Client: The target is the ATP-dependent Clp protease adapter ClpS from the Rhizobium/Agrobacterium group: MANQVGLKQQTATKPKVERPKLYKVLLHNDDYTPREFVVLVLKVVFRMGEEASQKVMITAHRMGSCVVVVCPKDVAETKVTEAMDLAKDAEFPLMFTAEPEE

The starting minibinder is: DRERERERRRMIRIARRVKEVVAEWMELLEDPELVDRLIRILLKRFGRFLRRMGIRGVERLERRVLLALERGDIESAKRYFYEYLSELLRLLQ

This is the structural model for those sequences.
Amino acid sequence: MANQVGLKQQTATKPKVERPKLYKVLLHNDDYTPREFVVLVLKVVFRMGEEASQKVMITAHRMGSCVVVVCPKDVAETKVTEAMDLAKDAEFPLMFTAEPEE
Amino acid sequence: DRERERERRRMIRIARRVKEVVAEWMELLEDPELVDRLIRILLKRFGRFLRRMGIRGVERLERRVLLALERGDIESAKRYFYEYLSELLRLLQ
């Protein structure tokens, strides 16, 4: 029995690991959320610097939305949840979504 | 349990990043009504977490922040909130 014995062998029963499917996290424009709160969320949840945060806000304003980060599904969903929880606590209509990168 | 520990680690990360943002506010953000609203929102979120976890030790600092906000002393409120976050992180780590 040369193929797999022991605890680690069940790891190999997963499908062949392909590159993880990536997801875009999008910030959507709204005209009611204060700029400073958007920056707080971008810095706190997404670890962005001031300059990057401003660019994201400007792009979302101009284009309706802006990609904030591209990451694996579970990370994207976690970050969206964290951002949306802050927005809910603040009672702002700030919206982030995650969608597959195709 | 593992869920509690994951939530604790997440709150540590959030608190550290908020502390960095508050430091920037002390130099850049001058809108008193916005500062008041943001600090109160963040105090509520951290307070809810601390009560659920049974963690105590920031009540005096929280009171100092709230008293400064009540007075309209936004510069002290930012500074006291920074101190609140420092103590929060000490208690969580």

Consultant: All structures and binding outcomes here are computed predictions, with no measurements behind them.

Client: Binder Arg17, in helix 1, rests against target Val44 and near target Arg47. What's the verdict on Arg17 to Ala?

Consultant: Favourable: predicted binding improves, and this becomes the parent. Alanine keeps the Val44 contact and probably relieves repulsion between the arginines, although binder Arg13 now sits near Arg47.

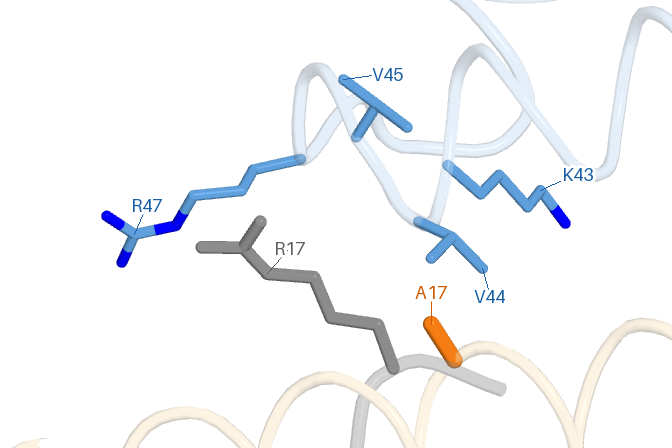
Arg17 to Ala, with the old side chain gray, the new one orange, and target residues, including Val44 and Arg47, blue. In every panel, a dashed line is a polar contact in that particular model; the text counts only contacts that most of the models share.

Client: Binder Val21, in helix 1, touches target Leu40 and Lys43. Is Val21 to Gln predicted to strengthen or weaken binding?

Consultant: To weaken it greatly. No reliable bound arrangement emerges, likely because a longer, polar side chain suits this greasy contact poorly.

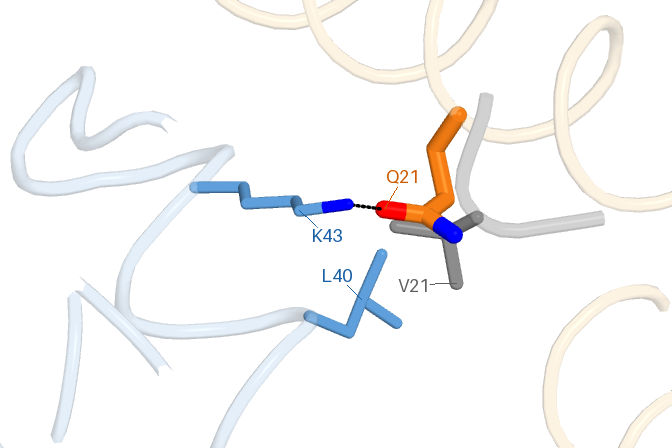
Val21 to Gln, beside target Leu40 and Lys43.

Client: Binder Glu20, in helix 1, has no consistent target contact. If Glu20 to Pro were built, would it beat the parent?

Consultant: Probably not; it's predicted to fall short. Proline adds no contact and may disrupt the helix's backbone hydrogen bonding.

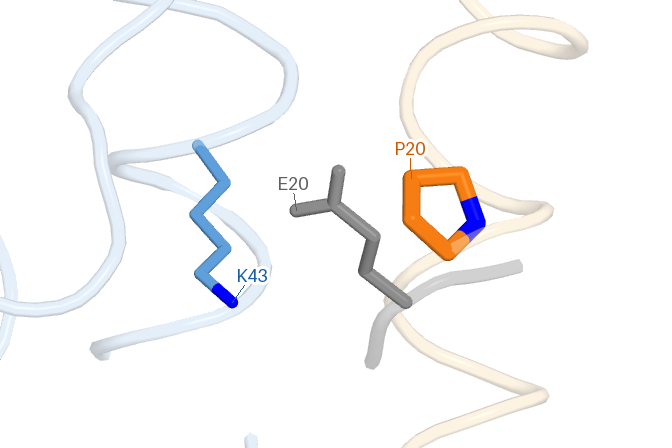
Glu20 to Pro, with target Lys43.

Client: Binder Leu42, in helix 2, lies against target Leu40. What's the verdict on Leu42 to Glu?

Consultant: Unfavourable, with much weaker predicted binding. The binder has no convincing placement, plausibly because burying a charge against leucine is costly.

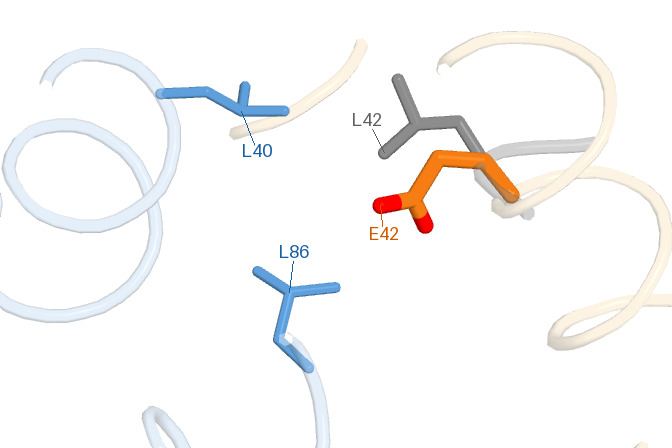
Leu42 to Glu, with target Leu40 and Leu86.

Client: Binder Ala17 touches target Val44, and binder Leu42 meets target Leu40. Do Ala17 to Ser and Leu42 to Pro together strengthen or weaken binding?

Consultant: They're predicted to weaken it sharply, leaving no dependable complex. Proline breaking helix 2 is a reasonable suspect, but this step doesn't separate the mutations.

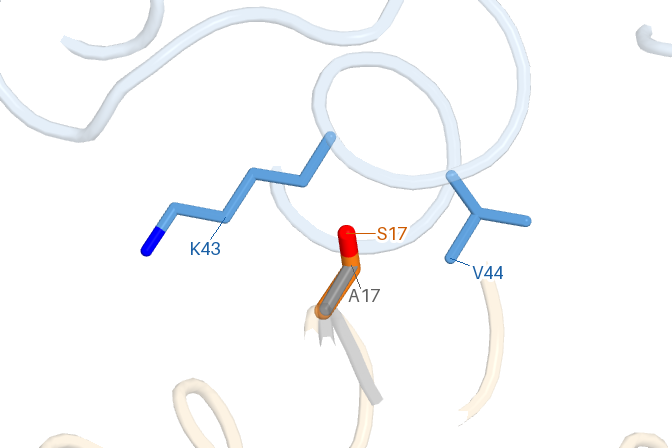
Ala17 to Ser, overlaid on the parent's pose, with target Lys43 and Val44.

Client: Binder Ile14, in helix 1, also touches target Val44. Would Ile14 to Leu beat the parent?

Consultant: Probably not; predicted binding is weaker. Leucine keeps the Val44 contact, and binder Leu38 gains one with target Leu40. However, binder Leu29 leaves target Glu36 while binder Glu30 approaches it, so a shift that brings like charges together may be responsible.

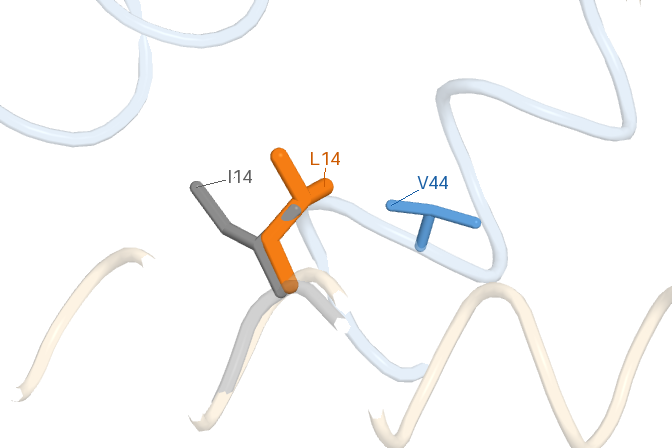
Ile14 to Leu beside target Val44, with the parent overlaid on the new pose.

Client: Back to binder Leu42, against target Leu40. What's the verdict on Leu42 to Arg?

Consultant: Unfavourable: predicted binding is far weaker, with no credible docking. Both charges fare badly here, suggesting a need for hydrophobic packing, either against the target or within the binder.

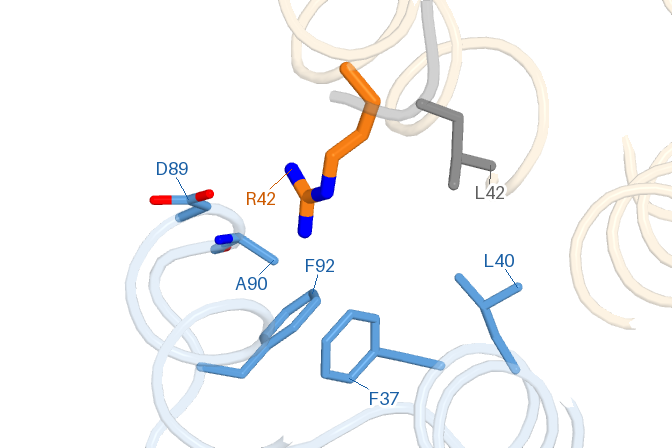
Leu42 to Arg, overlaid on the parent's pose, with target Phe37, Leu40 and Phe92.

Client: Binder Arg37, in helix 2, lies against target Ala90 and Phe92. Does Arg37 to Glu strengthen or weaken binding?

Consultant: It's predicted to weaken it greatly, and the placement becomes uncertain. Glutamate offers less length for packing and may be repelled by target Asp89 and Glu91.

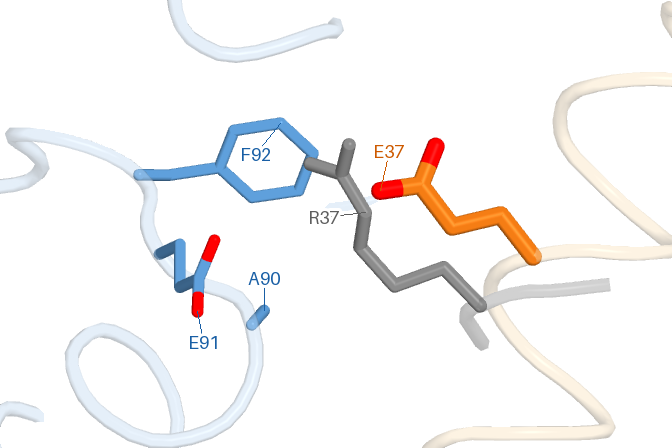
Arg37 to Glu, with target Ala90, Glu91 and Phe92.

Client: Binder Ile14 and Ala17 share target Val44. Would Ile14 to Leu with Ala17 to Met beat the parent?

Consultant: Probably not; it's predicted to fall far short, without a reliable complex. Methionine may crowd the site, though the leucine mutation alone is already unfavourable in this parent.

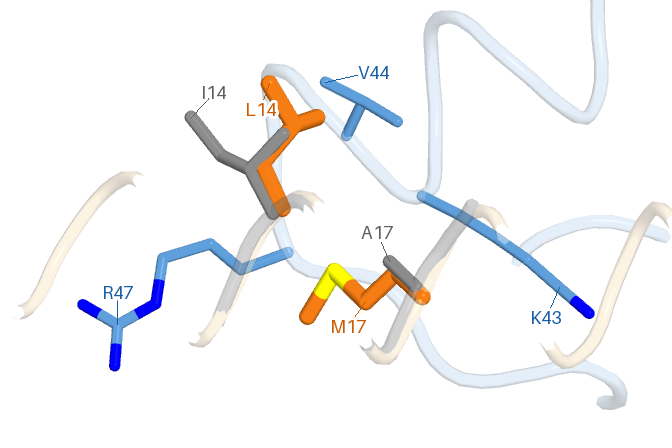
Ile14 to Leu and Ala17 to Met, overlaid on the parent's pose, with target Lys43, Val44 and Arg47.

Client: What's the verdict on binder Ala17 to Val, at that same Val44 contact?

Consultant: Neutral. Predicted binding is about unchanged, so the parent stays. Valine touches target Lys43 as well as Val44, apparently fitting without adding an advantage.

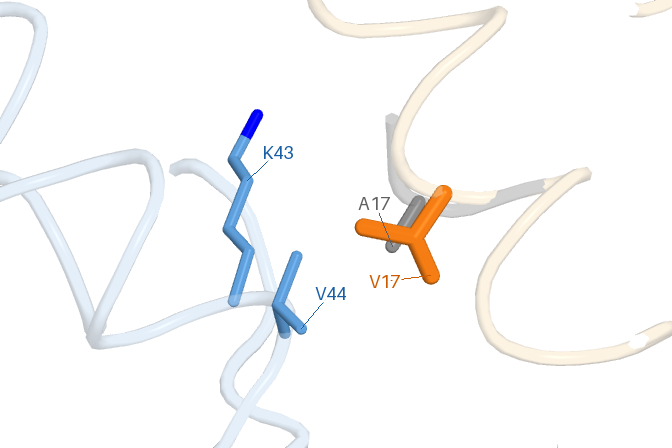
Ala17 to Val, beside target Lys43 and Val44.

Client: In helix 2, binder Ile41 touches target Asp89 and Ala90, while binder Arg45 touches target Leu86 and forms a salt bridge with Asp89. Do Ile41 to Glu and Arg45 to Lys strengthen or weaken binding?

Consultant: They're predicted to weaken it severely, with no trustworthy arrangement. Glutamate could repel Asp89, and lysine may not reproduce arginine's contacts; either could contribute.

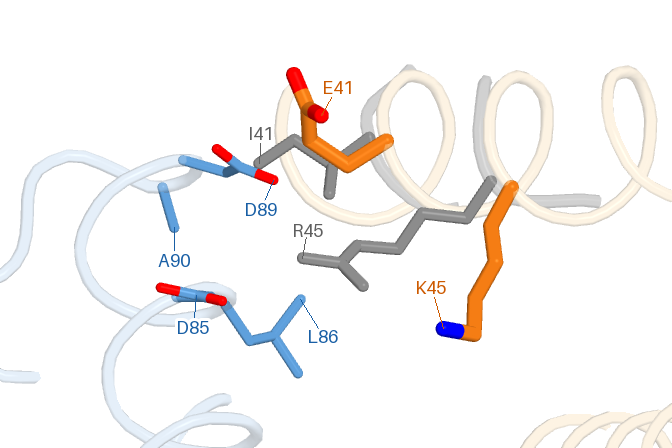
Ile41 to Glu and Arg45 to Lys, overlaid on the parent's pose, with target Leu86, Asp89 and Ala90.

Client: Binder Leu29, in the loop, touches target Glu36. Would Leu29 to Val beat the parent?

Consultant: Probably not; they're predicted to be even, and the parent stays. The shorter valine loses that contact, which suggests it contributes little.

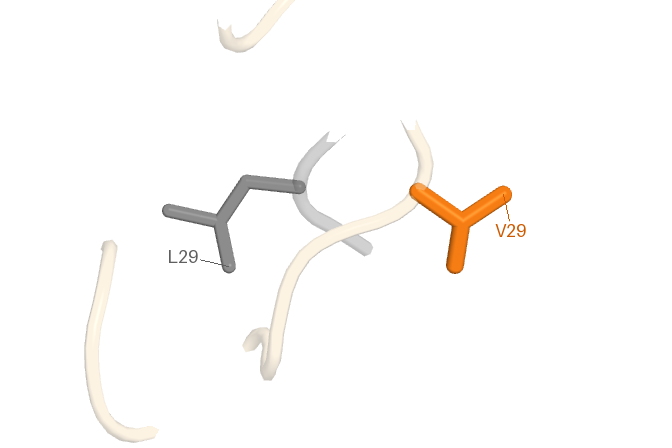
Leu29 to Val, with the parent overlaid on the new pose and no target residue near enough to draw.

Client: What's the verdict on binder Glu20 to Gln, where the glutamate has no lasting target contact?

Consultant: Unfavourable, with weaker predicted binding. Glutamine makes no lasting contact either, so the contacts don't explain this result.

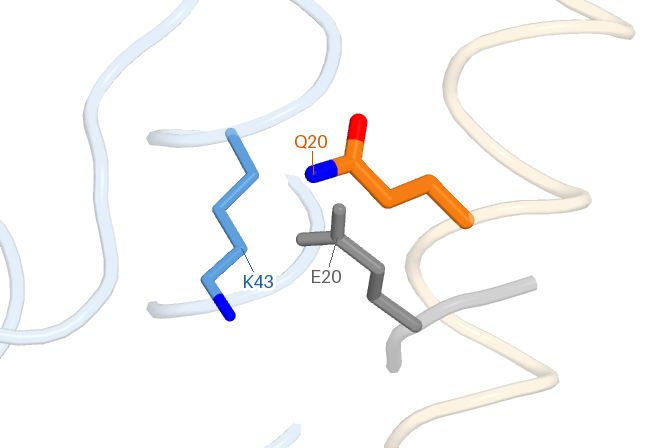
Glu20 to Gln, with target Lys43.

Client: Binder Arg13, in helix 1, lies against target Arg47, and binder Leu38, in helix 2, against target Phe37. Do Arg13 to Ile and Leu38 to Val strengthen or weaken binding?

Consultant: They're predicted to weaken it. Both keep their partners, and binder Trp25 reaches target Leu40, but target Glu36 again loses binder Leu29 and gains binder Glu30 as a neighbour. That shift or valine's shorter reach may outweigh the relief of repulsion at Arg47.

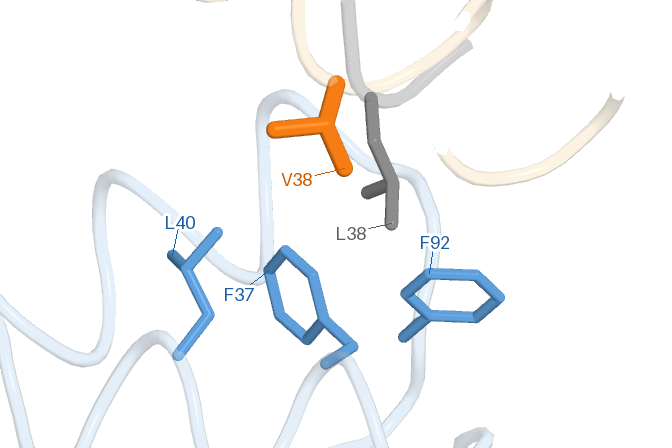
Leu38 to Val, with target Phe37, Leu40 and Phe92.

Client: Binder Glu24, in helix 1, forms a salt bridge with target Lys43 near target Glu50. Would Glu24 to Leu, plus Leu38 to Gln at the Phe37 contact, beat the parent?

Consultant: Probably not; predicted binding is far weaker, with no well-defined complex. Losing the bridge and putting a polar group against an aromatic ring could each hurt.

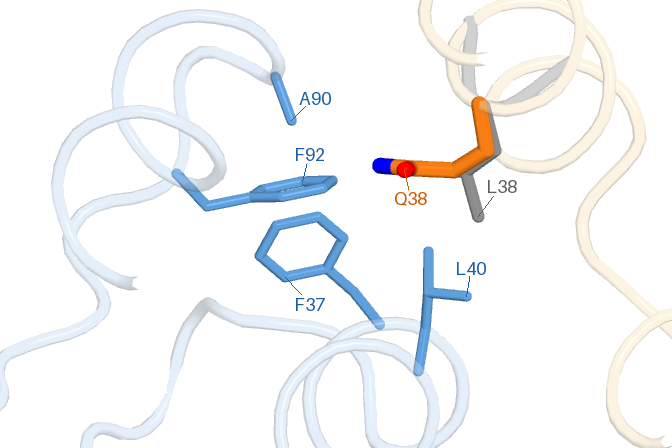
Leu38 to Gln, overlaid on the parent's pose, with target Phe37, Leu40 and Phe92.

Client: Binder Ile41 sits against target Asp89 and Ala90. What's the verdict on Ile41 to Ala?

Consultant: Favourable: predicted binding improves, making this the parent. Alanine keeps both contacts, and binder Arg37 gains a hydrogen bond to the backbone of target Glu91, although binder Arg45 loses its Leu86 packing and Asp89 bridge. The smaller side chain may let helix 2 settle closer to the target's loop.

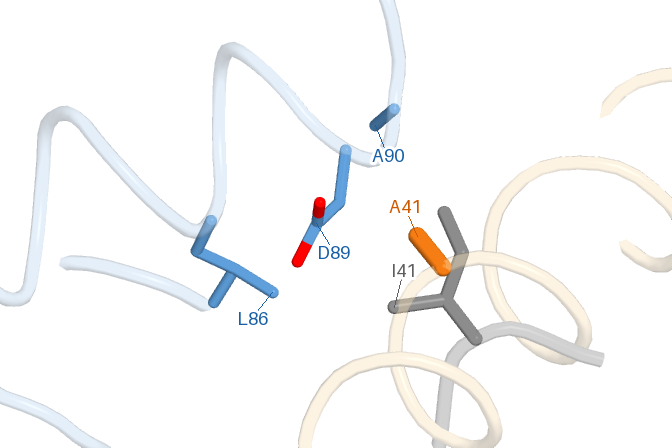
Ile41 to Ala, with target Leu86, Asp89 and Ala90.

Client: Binder Leu29 touches target Glu36, and binder Arg45 now only grazes target Glu82, Asp85, Leu86 and Asp89. Do Leu29 to Asn and Arg45 to Met strengthen or weaken binding?

Consultant: They're predicted to weaken it greatly. Asparagine loses the loop's contact, methionine just brushes Asp89, and binder Glu30 nears Glu36. Removing a positive charge beside an acidic patch may matter, but the loop mutation could too.

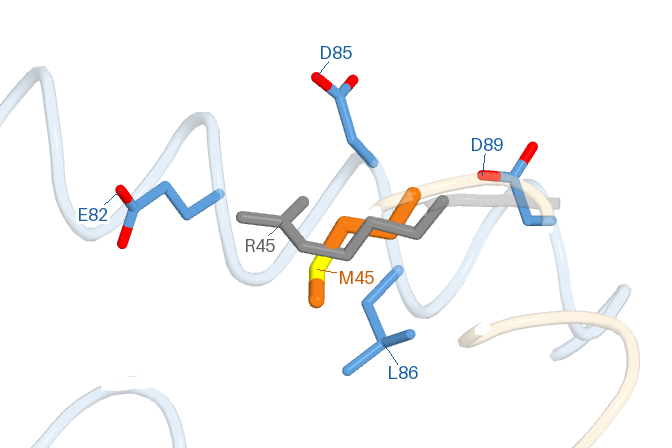
Arg45 to Met, with target Glu82, Asp85, Leu86 and Asp89.

Client: Binder Ile14 touches target Val44, while binder Arg52, in helix 2, has no regular target partner. Would Ile14 to Leu with Arg52 to Glu beat the parent?

Consultant: Most likely, yes; predicted binding improves, and both carry forward. Leucine keeps Val44, and Glu52 finds no partner. Binder Arg10 reaches target Thr78 and binder Arg45 regains target Leu86, while binder Leu42 leaves target Leu40. Since Leu14 alone is unfavourable in the earlier parent, the gain may reflect Glu52 or the presence of Ala41.

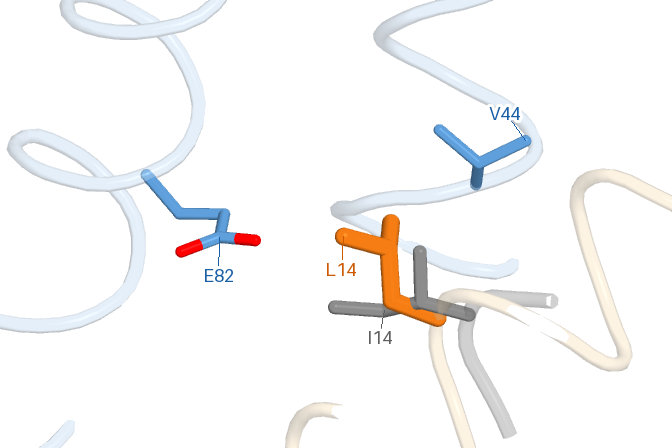
Ile14 to Leu, with target Val44 and Glu82.

Client: Binder Arg13 still sits near the like-charged target Arg47. What's the verdict on Arg13 to Asp?

Consultant: Favourable: predicted binding improves, and this becomes the parent. Aspartate forms a salt bridge with Arg47, apparently turning repulsion into attraction.

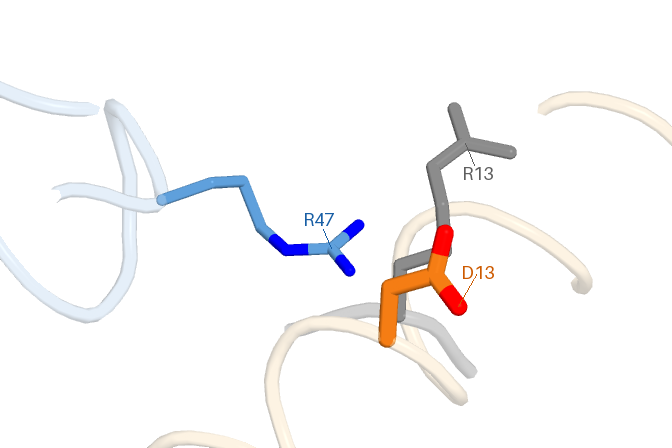
Arg13 to Asp, beside target Arg47.

Client: Which design comes out best overall?

Consultant: The one carrying Arg13 to Asp, Ile14 to Leu, Arg17 to Ala, Ile41 to Ala and Arg52 to Glu. Its interface is confidently modelled, and its predicted binding is far better than the starting design's.

Its sequence is: DRERERERRRMIDLARAVKEVVAEWMELLEDPELVDRLIRALLKRFGRFLREMGIRGVERLERRVLLALERGDIESAKRYFYEYLSELLRLLQ

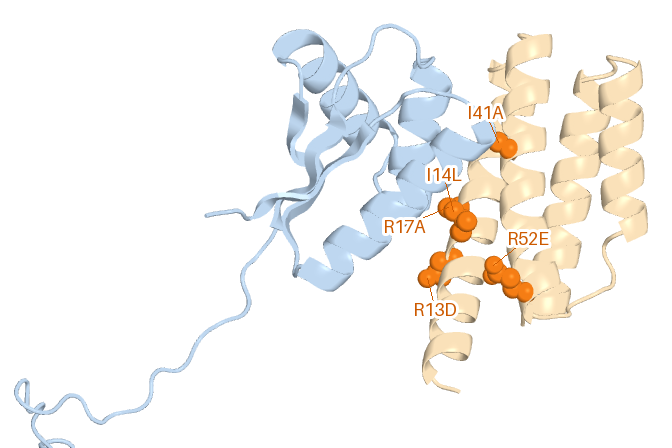
The final complex, with the target pale blue, the binder pale orange, and side chains that differ from the start as orange spheres.

Client: What does this target want from a binder?

Consultant: The predictions favour a hydrophobic centre. Binder Leu14, Ala17 and Val18 cover target Val44, binder Val21 and Trp25 meet target Leu40, and binder Leu38 meets target Phe37. Small side chains suit binder positions 17 and 41, while leucine at 42 is preferred to either charge.

Around that centre, they favour complementary charges. In helix 1, binder Asp13 and Glu24 pair with target Arg47 and Lys43. In helix 2, binder Arg45 and Arg48 pair with target Glu82 and Asp89, while binder Arg37 and Lys44 hydrogen-bond to the target backbone from Asp89 to Glu91.

They argue against polar groups in the centre, positive charge beside target Arg47, acidic residues facing the target's Asp89 to Glu91 stretch, and proline within the helices. They also favour keeping binder Glu20, even though it has no consistent target contact.